# Changing a minibinder against acylphosphatase

The target is acylphosphatase from Pteriomorphia.

Target sequence: MAYQRFISVDFELCGNVQGVAMKPYTYVEANKIGVVGKMMNTEKGTIRGTIQGNKSQIENMKNYLVTRGSPYSSVSKATFYNEHEVVHREFSKFTIDPTDW

Starting binder sequence: MNEELLRLEAEIERLYARATDPQIRDFADVILRILRMLIYEEPEVDEEEYEFVRYYSRKAISELRADIAQ

Modelled complex:
Amino acid sequence: MAYQRFISVDFELCGNVQGVAMKPYTYVEANKIGVVGKMMNTEKGTIRGTIQGNKSQIENMKNYLVTRGSPYSSVSKATFYNEHEVVHREFSKFTIDPTDW
Amino acid sequence: MNEELLRLEAEIERLYARATDPQIRDFADVILRILRMLIYEEPEVDEEEYEFVRYYSRKAISELRADIAQ
């Protein structure tokens, strides 16, 4: 039986990140990279979420969230926390809270 | 195949052809990519995916219509 070690990381993004189509762009990129998880807008104007995948996938996704986001977003601060190994990914796909674009 | 997703995809395409604002067109293009993925590449679209894409499709339609009306 082949083992993949999965990593779970929580994140919060600050800056001009709500109302700029961040969530749809992130959904497409997460699917391309192969990470699963979730993201949602917060009442404080930030985006919070969780990503899970192997080490390479997590590195690629962190880089995407920090440097690209959407063409219209500007991430001024990215915090990654609660990084730990998981035996199984806890999401079947990357999900998005549909409350705003 | 979900008929609502097909209707949304077709309506966004129709409006997209007339819209001119590049930011609105880029947003609509992302939503079209998601719709096509769900319509043609996924064997089952779950409730969360359906709600997500329906929400953003309606938002894209609204933005495209507003752009065209200007």
């Amino acid at each position: 039986m082949a083992y993949q070690r999965f990593i779970s990381v929580d994140f919060e993004l600050c800056g001009n990140v709500q109302g700029v189509a961040m969530k749809p762009y992130t959904y497409v990129e997460a699917n391309k990279i192969g990470v699963v998880g979730k993201m949602m807008n917060t009442e404080k104007g930030t985006i919070r979420g969780t990503i899970q995948g192997n080490k390479s996938q997590i590195e690629n996704m962190k880089n995407y969230l920090v440097t690209r986001g959407s063409p219209y977003s500007s991430v001024s601060k990215a915090t990654f926390y609660n990084e730990h190994e998981v035996v199984h990914r806890e999401f079947s796909k990357f999900t998005i809270d549909p409350t705003d674009w | 195949m979900n008929e609502e997703l097909l209707r949304l995809e077709a309506e966004i395409e129709r409006l997209y052809a007339r819209a001119t604002d590049p930011q609105i067109r880029d947003f609509a293009d992302v939503i079209l990519r998601i719709l096509r993925m769900l319509i043609y590449e996924e064997p089952e679209v779950d409730e969360e995916e359906y709600e997500f894409v329906r929400y953003y499709s309606r938002k894209a339609i609204s933005e495209l219509r507003a752009d065209i009306a200007q």

All structures and binding outcomes here are computed predictions, not measurements.

## Trial 1: Q23R/I34V

The pair Q23R/I34V, in the binder's helix 2, is predicted to stabilize the complex. Arg23 keeps glutamine's packing and backbone hydrogen bond with target Tyr72. Ile34 touches target Pro24, Tyr27 and Val28, whereas the smaller valine reaches only Tyr27. These contacts do not explain the gain. Both changes enter the incumbent, the best design so far.

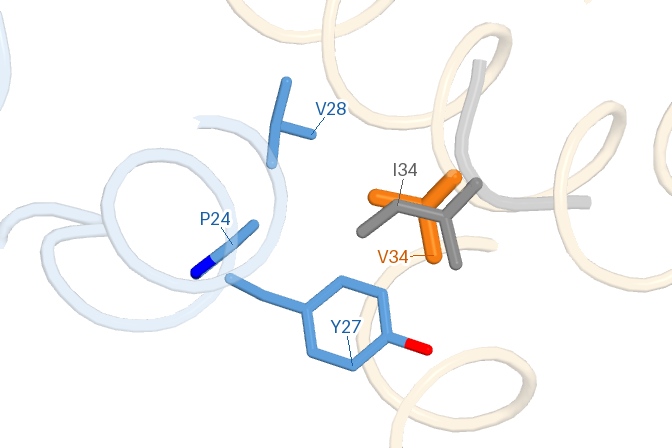
I34V beside target Pro24, Tyr27 and Val28, with the old side chain gray, the new one orange and target residues blue. Each close-up shows one of several predicted models, with close polar atoms joined by dashes; some don't hold up in repeat predictions, and the text doesn't count them.

## Trial 2: F27D/R33E

The calculation disfavors F27D/R33E, and the incumbent stays. In its helix 2, Phe27 rests on target Ala21 and Arg33 on target Val28. The variant cannot be placed reliably, but carboxylates may be poor partners for these nonpolar groups.

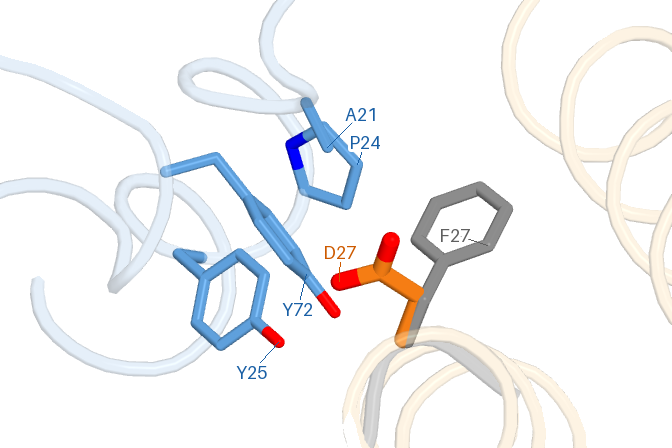
F27D laid onto the earlier pose, with target Ala21, Pro24, Tyr25 and Tyr72.

## Trial 3: F52L/Y56W

With F52L/Y56W in helix 3, the modelled interaction gets weaker, so neither change is kept. Binder Phe52 lies against target Lys23, Pro24, Tyr27 and Ile96, and binder Tyr56 against Pro24. Leucine may cover too little of this surface, or tryptophan may crowd it; the variant's pose is too uncertain to tell.

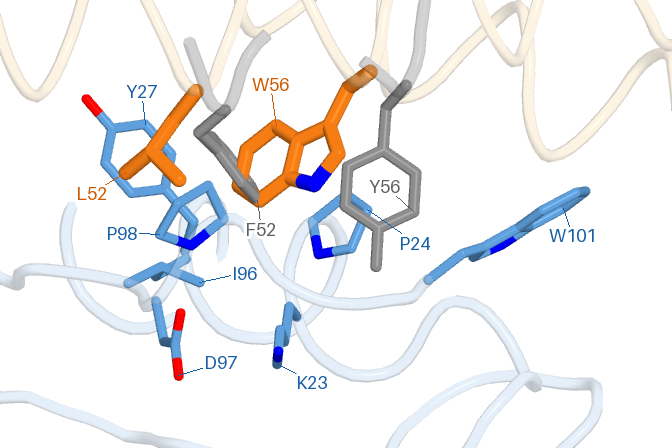
F52L/Y56W near target Lys23, Pro24, Tyr27 and Ile96.

## Trial 4: M37I

M37I, in helix 2, is superior by the score and joins the incumbent. Isoleucine meets target Tyr27 and Asn31 just as methionine does, while binder Glu42 gains a hydrogen bond to Tyr27. The branched, less flexible side chain may hold the same patch more steadily.

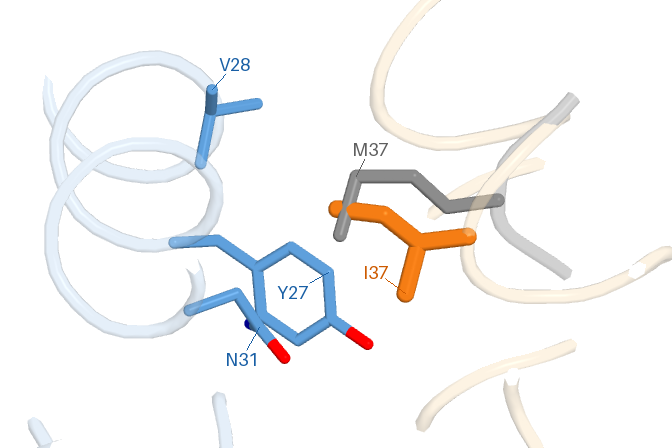
M37I beside target Tyr27, Val28 and Asn31.

## Trial 5: E41Q/Y55I

E41Q/Y55I is favored by the calculation and is carried forward. In helix 2, Gln41 grazes target Asn31, where glutamate has no lasting partner. In helix 3, position 55 trades tyrosine's contact with target Trp101 for isoleucine's with Pro98, a suitably nonpolar ring.

Elsewhere, binder Asp26 gains packing and a hydrogen bond with target Tyr72, and binder Phe27 reaches Trp101. Binder Glu48 leaves target Pro98, and Phe52 leaves target Lys23 and Pro24. Neither change can be credited alone.

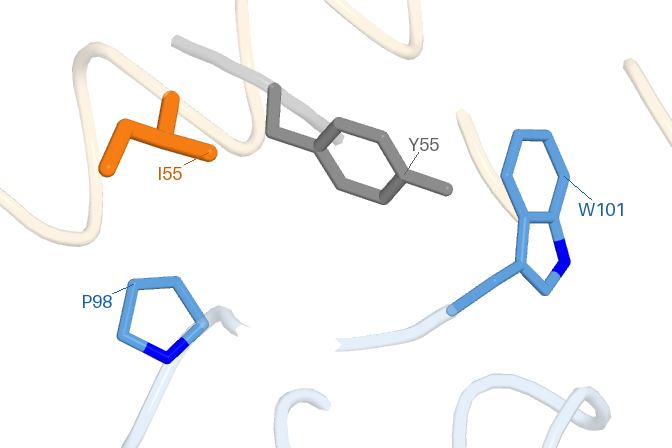
Y55I with target Pro98 and Trp101.

## Trial 6: F27Q/Y56F

F27Q/Y56F makes the design more likely to bind, by the model, and gives a new incumbent. Binder Gln27 preserves phenylalanine's contacts with target Ala21 and Trp101. Without its hydroxyl, residue 56 loses a hydrogen bond to the backbone of target Asp100, but keeps Pro24 and Ile96 and adds Pro98, Thr99 and Trp101.

Binder Ile31 and Ala60 also reach Trp101, and Val34 reaches Pro24. Broader nonpolar packing plausibly outweighs the lost bond, though either change could contribute.

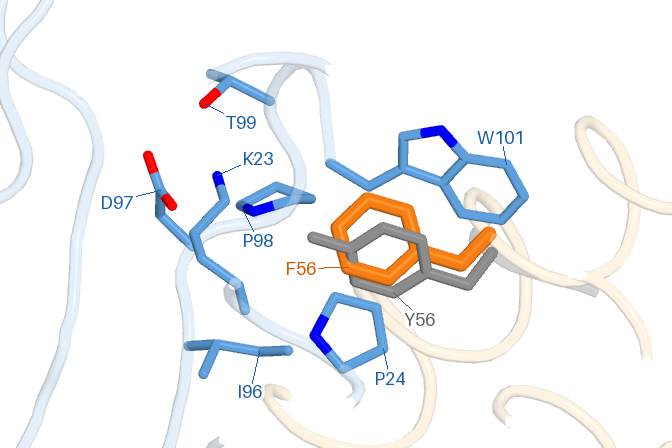
Y56F among target Pro24, Ile96, Pro98, Thr99 and Trp101.

## Trial 7: D26R/Y50V

D26R/Y50V is far inferior by the score and is discarded. Asp26, in helix 2, packs and hydrogen bonds with target Tyr72, while Tyr50, in helix 3, has no persistent target contact. No dependable pose emerges. Arginine may disrupt the bond, and valine may support its helix poorly.

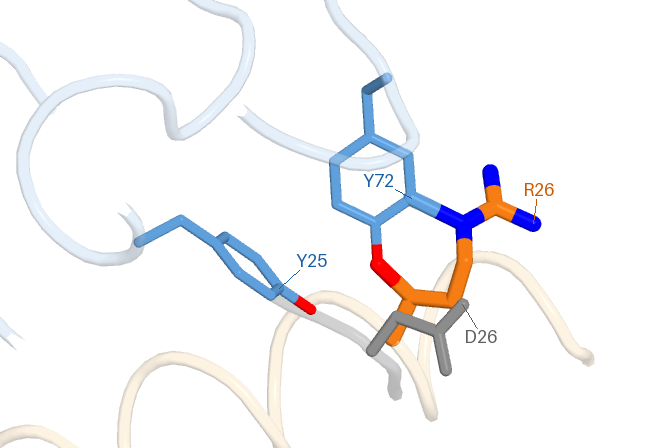
D26R beside target Tyr25 and Tyr72.

## Trial 8: D26R/F56E

D26R/F56E is predicted to destabilize the complex greatly, leaving the incumbent in place. Besides replacing the aspartate that bonds to target Tyr72, it puts a charge where binder Phe56 meets a largely nonpolar surface. Burying a carboxylate there would probably be costly, although the new contacts are unresolved.

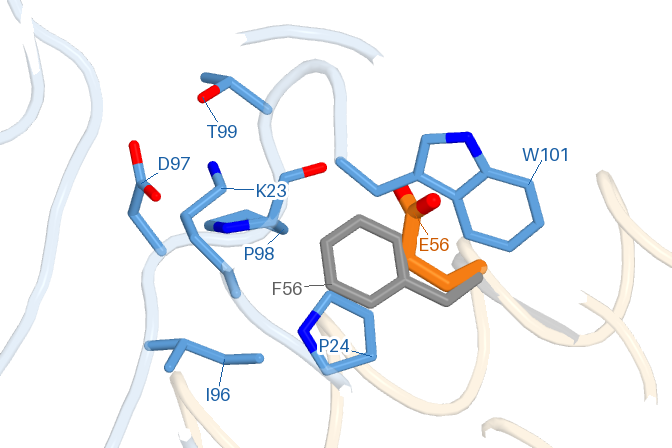
F56E laid onto the earlier pose, with target Pro24, Ile96, Pro98, Thr99 and Trp101.

## Trial 9: R33T/F52V

The modelled interaction gets much weaker with R33T/F52V, which is dropped. Binder Thr33 still touches target Val28. Val52 retains target Ile96 and Pro98 but loses phenylalanine's contact with Tyr27, suggesting that a ring is needed to span them. Binder Asp26 and Ile37 also lose packing with target Tyr72 and Val28, respectively, and Glu42 loses its salt bridge to target Lys93. Either change may be responsible.

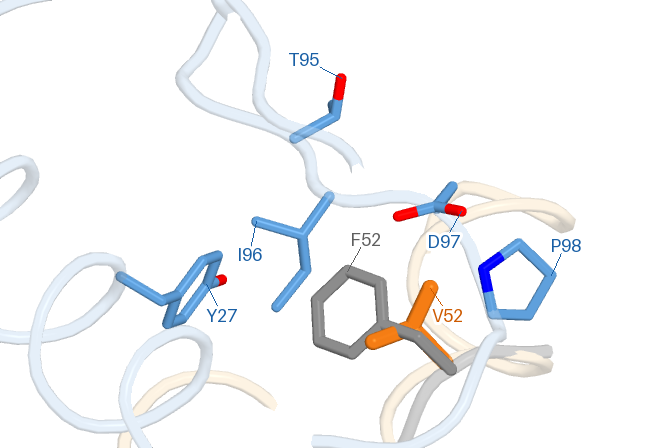
F52V near target Tyr27, Ile96 and Pro98.

## Trial 10: E42P/E49H

E42P/E49H is strongly disfavored by the calculation and is not retained. The incumbent's Glu42, in a loop, and Glu49, in helix 3, both form salt bridges with target Lys93; Glu49 also hydrogen bonds to target Tyr27. The variant's placement is uncertain, but removing both negative charges likely undermines this polar cluster.

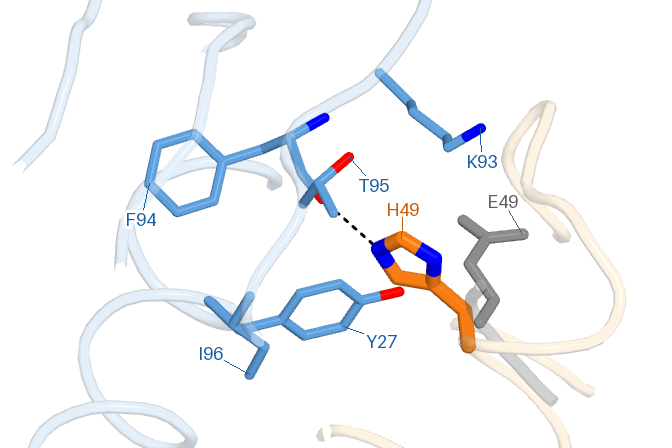
E49H near target Tyr27, Lys93 and Ile96.

## Trial 11: I31K/A60L

By the model, I31K/A60L is much less likely to bind, so the incumbent stands. Lys31, in helix 2, keeps contact with target Trp101 and hydrogen bonds to its backbone, but gives up isoleucine's contact with Pro24. Leu60, in helix 3, loses alanine's contact with Trp101.

The pose shifts: Trp101 gains binder Val34 and Phe52 and loses Gln27, while target Lys93 loses its Glu42 salt bridge and Glu49 packing. Added charge or bulk may displace the binder at a cost the new bond cannot repay.

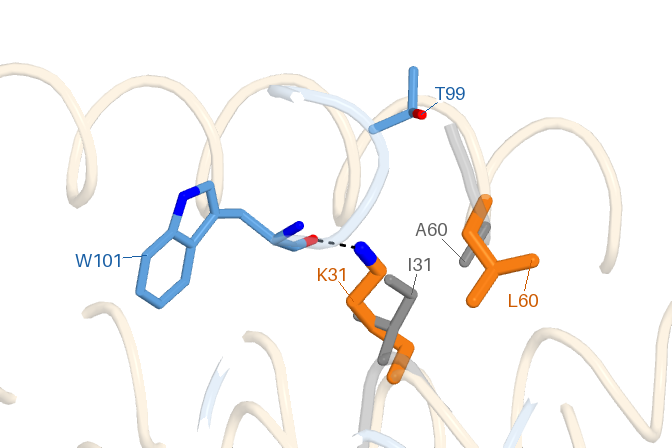
I31K/A60L with target Thr99 and Trp101, the old binder laid onto the new pose.

## Trial 12: E42Q/F52Y

E42Q/F52Y is markedly inferior by the score and is set aside. Neutral glutamine cannot reproduce binder Glu42's salt bridge to target Lys93, and tyrosine adds a hydroxyl to a ring seated against target Tyr27, Ile96 and Pro98. Either could hurt, and there is no trustworthy pose to consult.

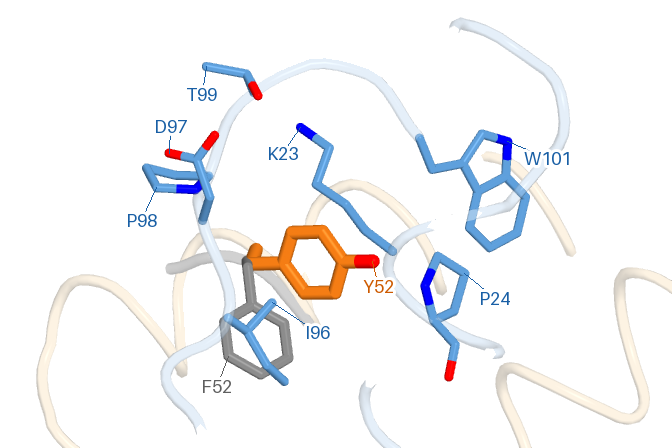
F52Y near target Lys23, Pro24, Ile96 and Pro98.

## Trial 13: E42W/K59R

The calculation heavily disfavors E42W/K59R, and neither change is adopted. In helix 3, Arg59 preserves lysine's salt bridge to target Asp100 and packing with Trp101. Binder Trp42 leans on target Lys93 without pairing with its charge, and binder Asp46 loses its bridge there too. Binder Gln27 and Ala60 leave target Ala21 and Trp101, respectively. Lost charge pairing is a plausible cause, though it is not isolated.

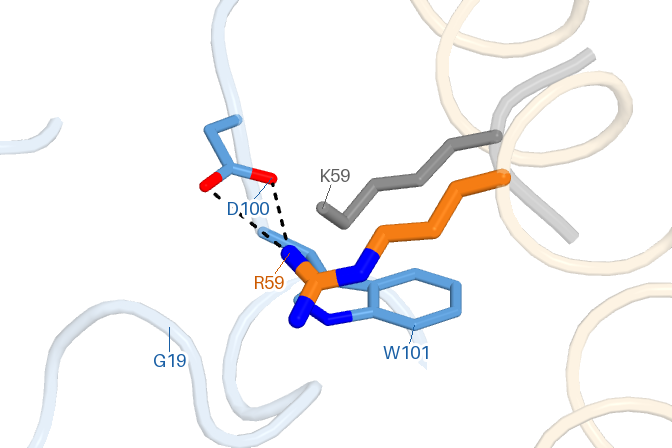
K59R with target Gly19, Asp100 and Trp101.

## Trial 14: D26R

D26R alone is predicted to destabilize the complex and is rejected. Arginine lies against target Pro71 and Tyr72 but lacks aspartate's hydrogen bond, suggesting that a short acceptor suits this site. The setback is smaller than in trials 7 and 8, so Y50V and F56E each appear to add harm.

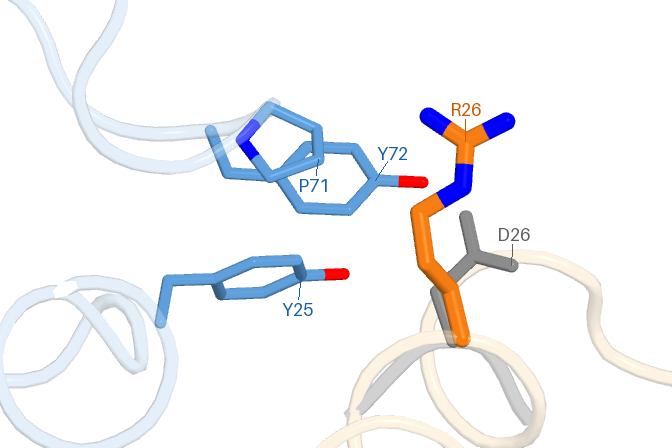
D26R with target Tyr25, Pro71 and Tyr72.

## Trial 15: L38G

L38G makes the modelled interaction far weaker, so leucine stays. Leu38, in helix 2, only brushes target Tyr27, and glycine makes no steady contact. Yet binder Gln27 also loses target Ala21, and Asp46 its bridge to target Lys93. Glycine may loosen the helix or the binder's core, with effects at a distance.

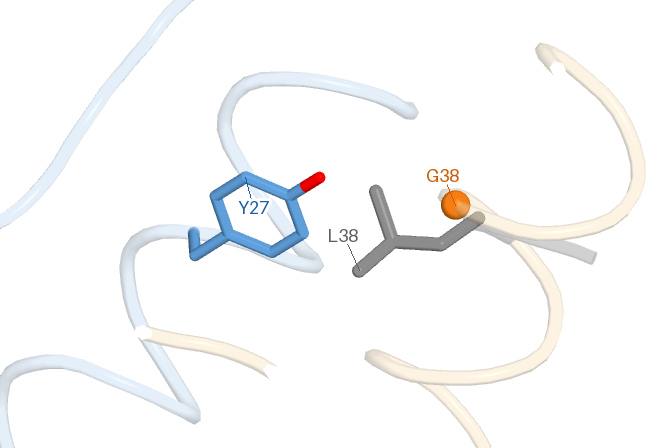
L38G beside target Tyr27.

## Trial 16: R23N/K59Q

R23N/K59Q is far less likely to bind, by the model, and the incumbent remains. Binder Arg23 rests against target Tyr72, while Lys59 pairs with target Asp100 and touches Trp101. The variant has no well-defined pose, but asparagine may lack the reach, and glutamine lacks the charge.

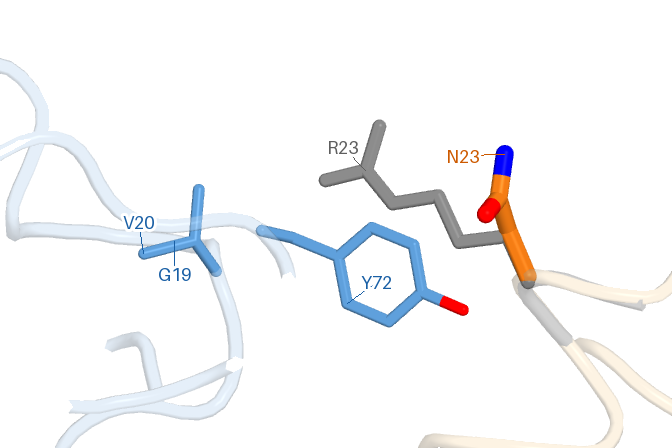
R23N laid onto the earlier pose, with target Gly19, Val20 and Tyr72.

## Trial 17: P22L/D46A

P22L/D46A is predicted to destabilize the complex severely and is not kept. In helix 2, residue 22 only skims target Tyr72, as either proline or leucine. In the loop, Ala46 loses aspartate's packing and salt bridge with target Lys93. That loss is the more visible explanation, although removing proline could also alter the backbone.

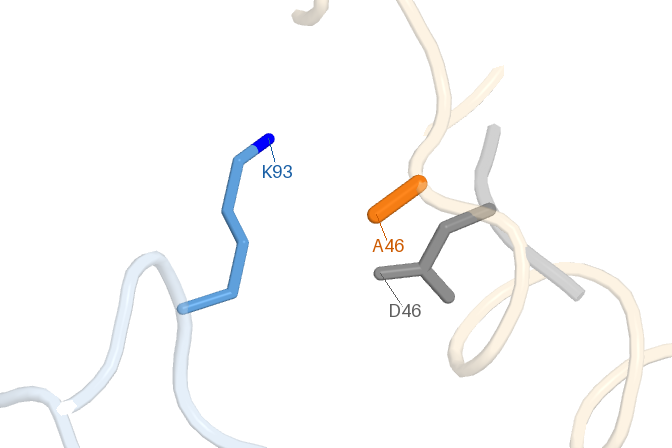
D46A beside target Lys93.

## The design with Q23R/F27Q/I34V/M37I/E41Q/Y55I/Y56F

The incumbent from trial 6 is the best overall. It is far superior to the start by the score, and its interface is predicted with confidence.

Final sequence: MNEELLRLEAEIERLYARATDPRIRDQADVILRVLRILIYQEPEVDEEEYEFVRIFSRKAISELRADIAQ

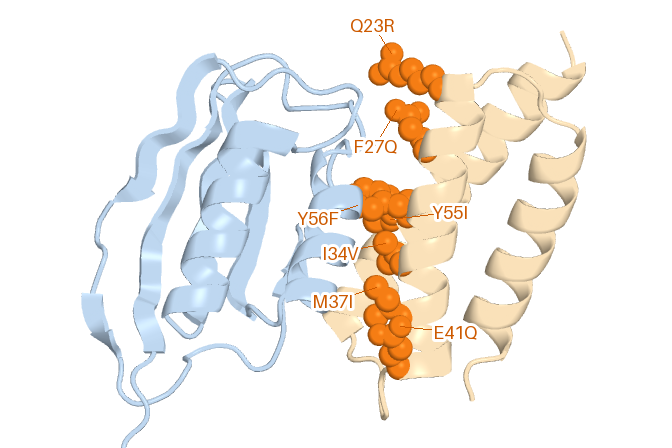
The final complex, with the target pale blue, the binder pale orange and side chains that differ from the start as orange spheres.

## What this target wants from a binder

The predictions favor a nonpolar center. Binder Phe52, Ile55 and Phe56 together cover target Pro24, Tyr27, Ile96, Pro98 and Trp101, while branched Val30, Ile31, Val34 and Ile37 line the target helix from Pro24 to Asn31.

Around this center they favor matched polar partners: acids at binder positions 42, 46 and 49 for target Lys93, a positive charge at 59 for target Asp100, and aspartate at 26 for target Tyr72.

They disfavor arginine at binder position 26 and glycine at 38. On the less certain evidence of paired changes, they also disfavor removing the acids near Lys93, placing charge at binder positions 27, 31 or 56, and replacing Phe52 with a smaller or more polar side chain.